# Nanobody mutations at a glutaredoxin surface

The target was a glutaredoxin from Gammaproteobacteria: MTEDSLVLYYREGCHLCEEMAALLFRGWPHLAERLSWRDVDSDAQWRERYGLKVPVLCLNDETICEYFADIERLSARFGAPANPL

The starting binder was a nanobody: AVQLQASGGGFVQPGGSLRLSCAASGFTSGLLYMGWFRQAPGKEREFVSSINLLVDYTNYADSVKGRFTISRDNSKNTVYLQMNSLRAEDTATYYCAKGNNLYLTEDNVYWGQGTQVTVSS

The site centred on target strand residues Y10, S36, W37 and D39, bordered by loop residue E12 and helical residues including E18, F25 and E33. Initially, the binder's L32 (CDR1) and L54 (CDR2) lay against target W37, its V55 and Y57 (CDR2) against F25, and its L102 (CDR3) against E33. Numbering is sequential along each chain and follows no antibody scheme.

All structures and binding effects described here were computed, not measured.

## Round 1: S29G/G30Y/Y57P

Predicted affinity following S29G/G30Y/Y57P decreased relative to the parent sequence, meaning the best design so far. Binder S29 had hydrogen-bonded to target D39, and binder Y57 to target E33. Both hydroxyls were removed, but the variant could not be placed reliably, and no single mutation could be blamed.

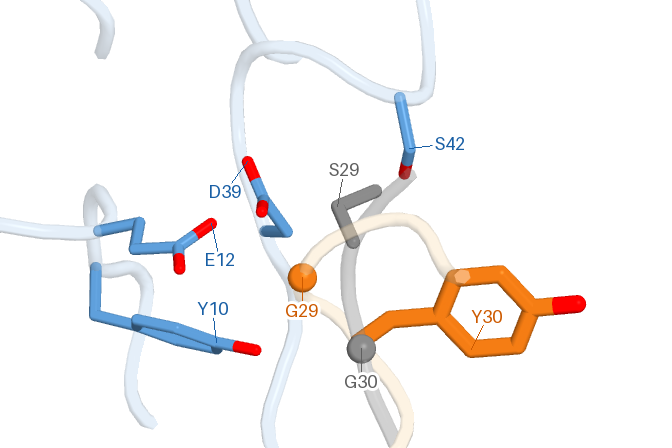
G30Y and S29G overlaid on the parent pose near Y10, E12, D39 and S42, with old side chains gray, new ones orange and target residues blue. The close-ups each come from a single predicted structure, whose polar contacts are dashed; the text goes by what most predictions agree on, which may be fewer bonds.

## Round 2: G30Y/Y57K

The computed effect of G30Y/Y57K on binding was detrimental. Binder G30 had grazed target Y10 and D39, while Y57 had rested on target F25 and E33. Lysine might have complemented the glutamate, but no dependable binding geometry emerged.

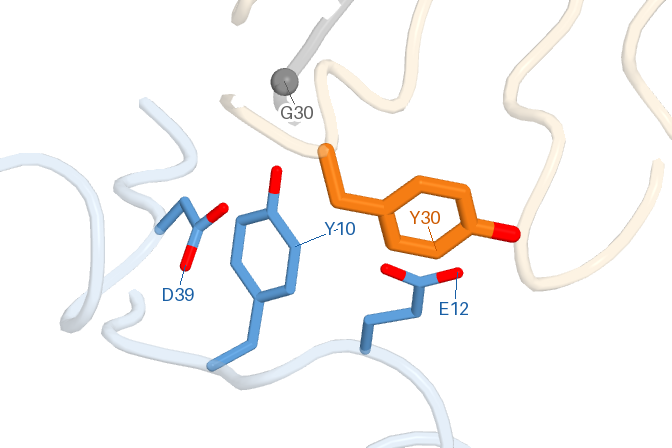
G30Y beside target Y10, E12 and D39.

## Round 3: T28D/G30Q

When the binder carried T28D/G30Q, its expected affinity held about steady. Position 28 made no lasting contact in either form. Q30 brushed target W37, S42 and W46, and the backbone of binder S29 gained a hydrogen bond to target Y10. Neither mutation was retained.

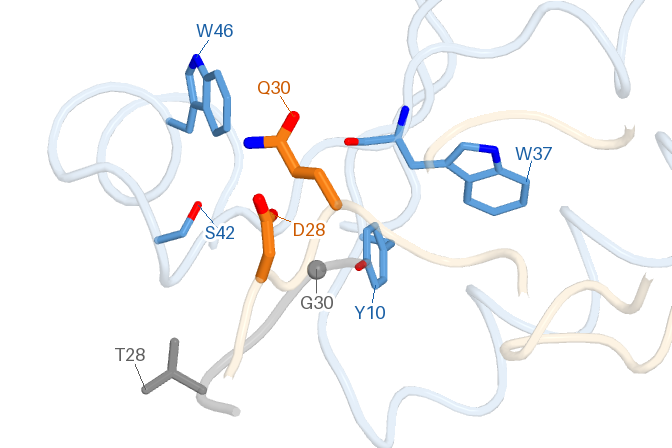
G30Q and T28D with target Y10, W37, S42 and W46.

## Round 4: G30Y/L32F/L54F

Modelled affinity decreased following G30Y/L32F/L54F. Both binder leucines had packed against target W37, with L32 also meeting Y10 and L54 meeting E18. Three added rings may have crowded this surface, although the variant's placement was uncertain.

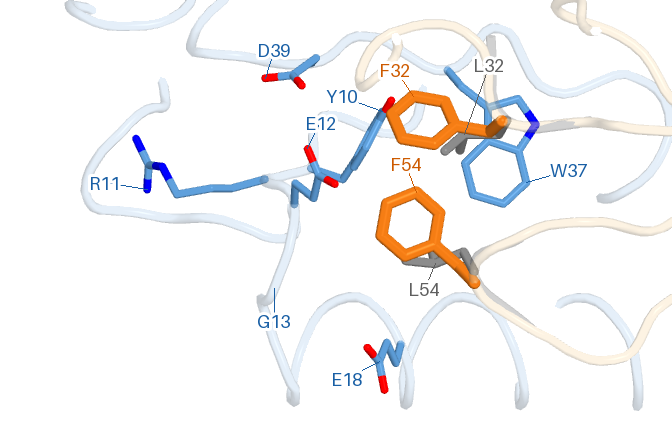
L54F and L32F overlaid on the parent pose near target Y10, E18 and W37.

## Round 5: Y57T

The predicted effect of Y57T was detrimental. The complex was not modelled with confidence, but threonine was probably too short to cover target F25 and reach E33 as the tyrosine had.

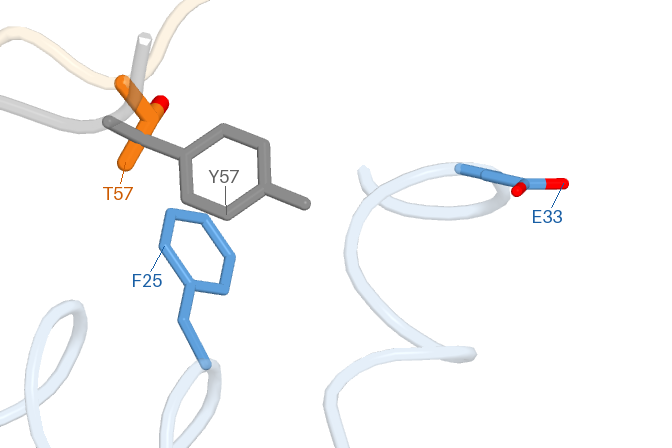
Y57T beside target F25 and E33.

## Round 6: N52L/L54I

With N52L/L54I, the binder's computed affinity fell. Its N52 had only skimmed target F25 and W37, so a hydrophobic replacement was chemically plausible, while isoleucine's earlier branching may have disturbed packing at 54. Without a reliable pose, the cause remained open.

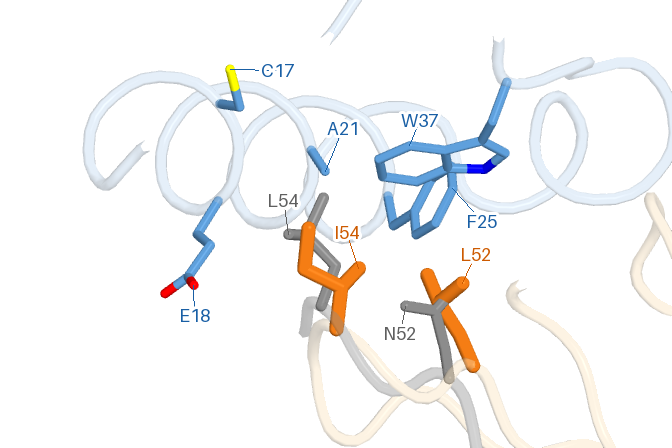
L54I and N52L near target E18, A21, F25 and W37.

## Round 7: L32P/N52F/L53K

Predicted affinity increased greatly following L32P/N52F/L53K, and this variant became the parent sequence. Binder F52 packed against target F25 and W37, and K53 formed a salt bridge with target E12 where leucine had made no stable contact. P32 preserved the packing on target Y10 and W37.

Elsewhere, binder N100 gained a backbone-to-backbone hydrogen bond with target W37, and binder Y57 exchanged its E33 contacts for packing on A32. Aromatic packing and charge pairing plausibly both helped, though this round did not separate them.

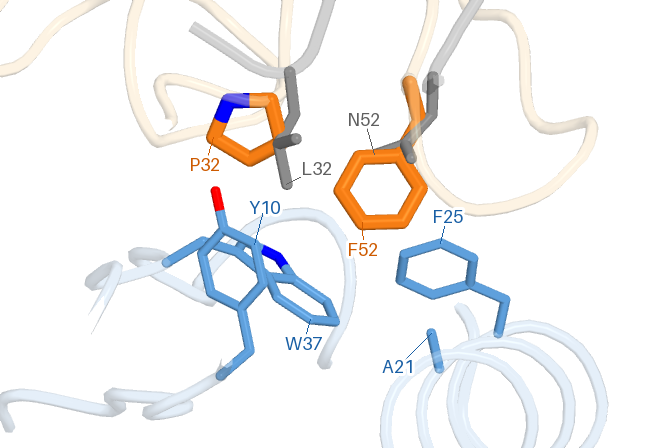
L32P and N52F with target Y10, A21, F25 and W37.

## Round 8: Y57F/N101Q

The modelled effect of Y57F/N101Q was strongly detrimental. Binder F57 still lay on target F25 and A32, and Q101 turned a marginal contact with target S36 into packing and a hydrogen bond. These contacts did not explain the loss.

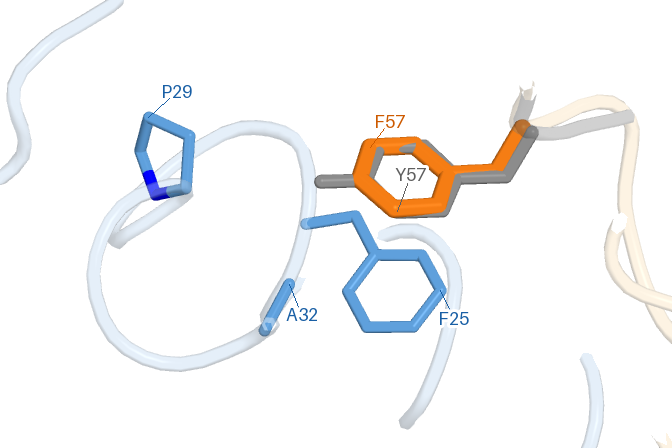
Y57F beside target F25, P29 and A32.

## Round 9: F52M

When the binder carried F52M, its expected affinity fell sharply, and its position on the target became uncertain. Flexible methionine presumably could not reproduce the broad, flat surface that phenylalanine had offered target F25 and W37.

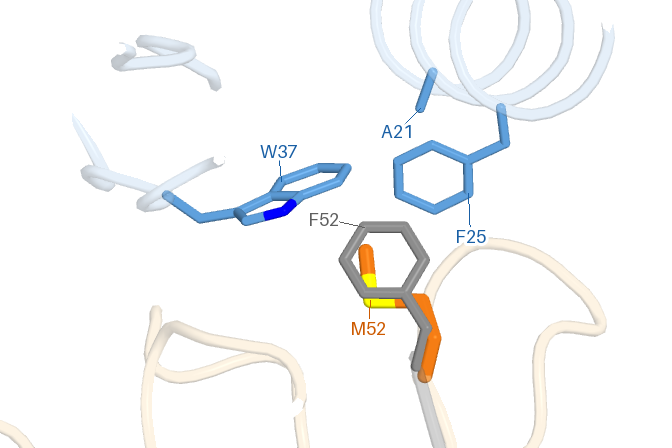
F52M near target A21, F25 and W37.

## Round 10: L102A

Computed affinity increased following L102A, which joined the parent sequence. The binder's leucine had pressed against target A32 and E33, whereas alanine only grazed these and L35. Removing hydrophobic bulk beside a charged glutamate may have let CDR3 settle more comfortably.

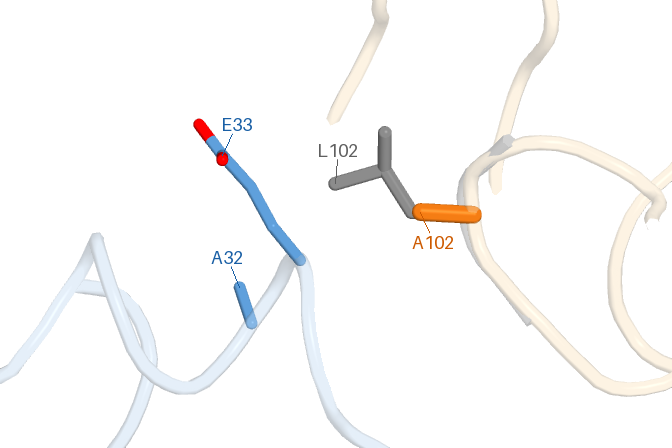
L102A beside target A32 and E33.

## Round 11: N101R/Y103I

The predicted effect of N101R/Y103I was strongly detrimental. Binder R101 packed against target S36, and N100 gained a hydrogen bond to the backbone of target W37. However, I103 lost the tyrosine's contact with target E33, which may have outweighed both gains.

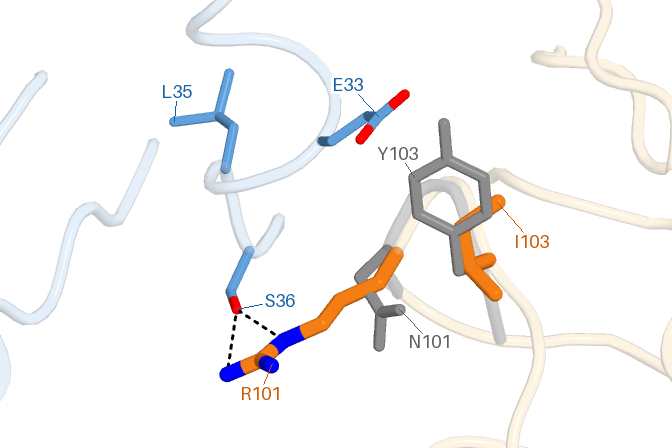
N101R and Y103I with target E33, L35 and S36.

## Round 12: G30T/Y57L/N101G

With G30T/Y57L/N101G, modelled affinity fell steeply, and no trustworthy pose remained. In the parent sequence, the G30 backbone hydrogen-bonded to target Y10 and D39, Y57 covered target F25 and A32, and N101 made only light contact. A disturbed CDR1 backbone, a missing ring or a looser CDR3 could each have contributed.

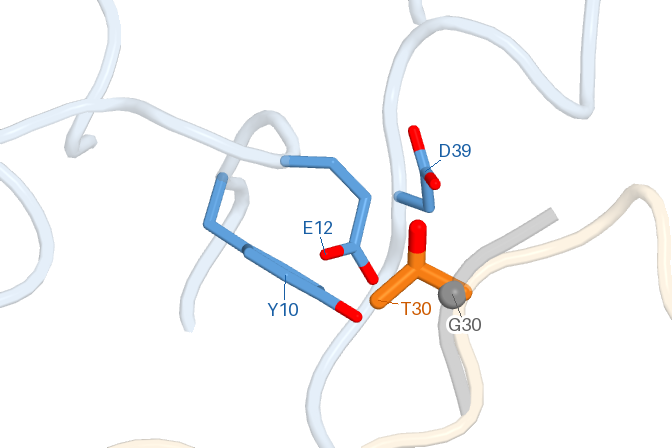
G30T overlaid on the parent pose near target Y10, E12 and D39.

## Round 13: Y33I/F52Y

Expected affinity decreased following Y33I/F52Y. Binder I33 met target W37 more firmly than tyrosine had, and Y52 stayed against target F25 and W37. Target E33 regained its contacts with binder Y57 but lost Y103. A hydroxyl in the hydrophobic patch may have been costly, although F52Y was not tested alone.

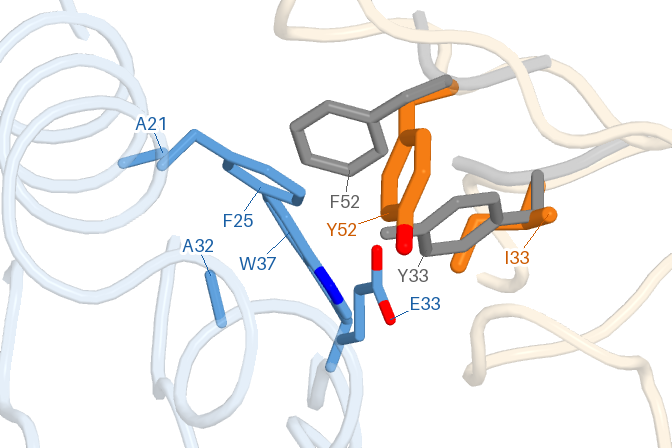
F52Y and Y33I near target F25, E33 and W37.

## Round 14: K53S/Y103I

The computed effect of K53S/Y103I was strongly detrimental. Neither new residue held a contact, so the salt bridge to target E12 and the packing on E33 disappeared. Binder V55 also left target A21. Y103I had now featured in two large losses, though never alone.

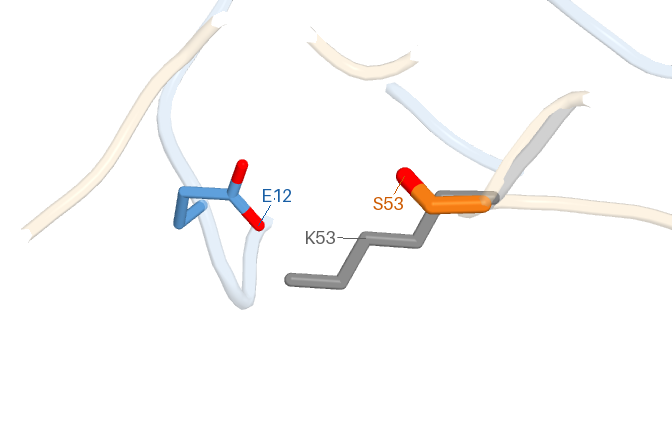
K53S beside target E12.

## Round 15: P32M/V55M

When the binder carried P32M/V55M, its predicted affinity fell markedly. P32 had fitted against target Y10 and W37, and V55 against helical E18, A21, A22 and F25. The longer methionines may not have fitted, but the pose was too uncertain to tell.

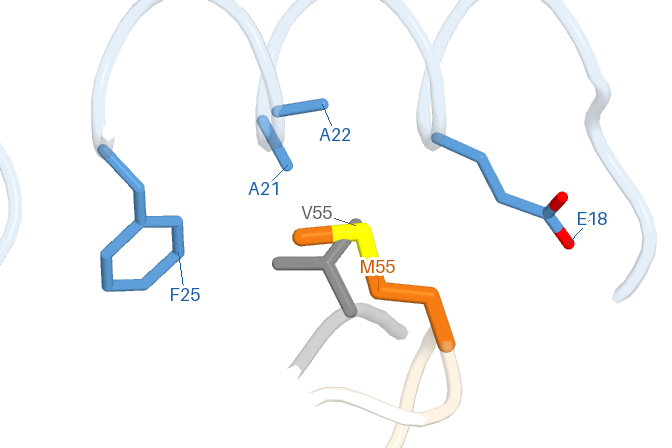
V55M with target E18, A21, A22 and F25.

## Round 16: G30Y

Modelled affinity decreased greatly following G30Y alone, leaving no reliable pose. Binder G30 had brought its backbone within hydrogen-bonding distance of target Y10 and D39. Since glutamine had been tolerated in the starting background, the bulky ring seemed a likelier cause than a strict need for glycine.

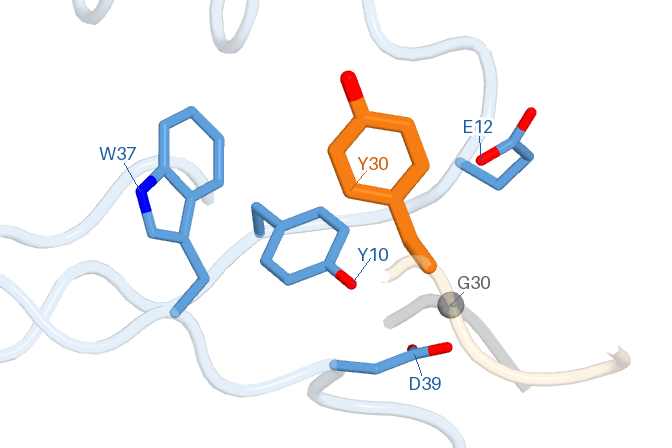
G30Y near target Y10, E12, W37 and D39.

## Round 17: G30Y/L31Y

The expected effect of G30Y/L31Y was strongly detrimental. Binder L31 had only brushed target Y10, and a tyrosine there did not compensate for the one at 30. The binding geometry again remained unresolved.

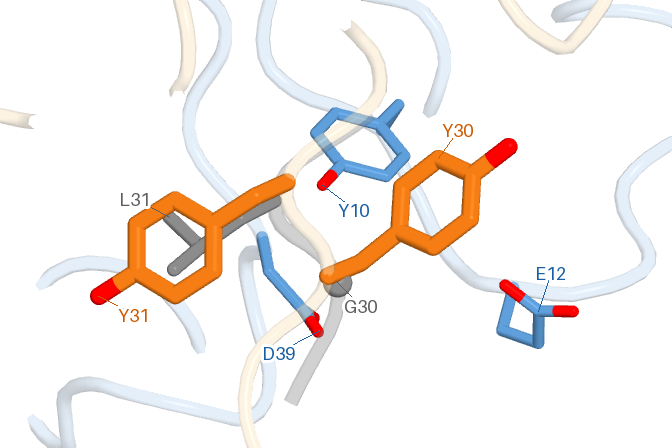
G30Y and L31Y beside target Y10, E12 and D39.

## Round 18: S29K/Y33F

With S29K/Y33F, predicted affinity rose, and both mutations were kept. Binder S29 had by then only skimmed target D39 and S42, whereas K29 packed against D41, placing a positive charge near an acidic surface. F33 firmed up a light contact with target W37.

Binder K53 added packing on target E12 and N100 a hydrogen bond to S36, while binder L54 and N100 lost packing on W37, and V55 on A21. Neither mutation could be credited separately.

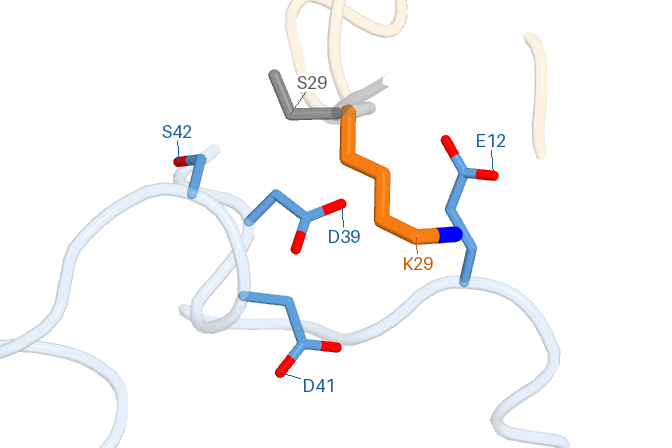
S29K with target E12, D39, D41 and S42.

## The combined mutations: S29K/L32P/Y33F/N52F/L53K/L102A

The best design had a confidently modelled interface and was predicted to bind far better than the start: AVQLQASGGGFVQPGGSLRLSCAASGFTKGLPFMGWFRQAPGKEREFVSSIFKLVDYTNYADSVKGRFTISRDNSKNTVYLQMNSLRAEDTATYYCAKGNNAYLTEDNVYWGQGTQVTVSS

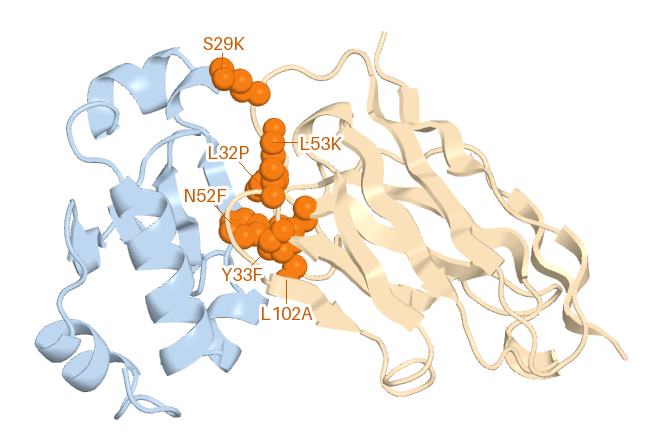
The final complex, with the target pale blue, the binder pale orange and side chains differing from the start as orange spheres.

The predictions favored hydrophobic cover for the target's aromatic residues: phenylalanine at binder position 52 against F25 and W37, compact P32 against Y10 and W37, F33 against W37, L54 against Y10, and V55 and Y57 against F25. Around this core, they favored binder lysines at 53 and 29 facing target E12 and D41, tyrosine at 103 on E33, and a small residue at 102. Hydrogen bonds from the binder's G30 backbone to target D39, and from its N100 to S36 and W37, completed the interface.

Single mutations argued against tyrosine at binder position 30, methionine at 52 and threonine at 57. Less directly, combined mutations argued against lengthening 32 and 55, adding a hydroxyl to F52, or replacing K53, Y57, N101 or Y103.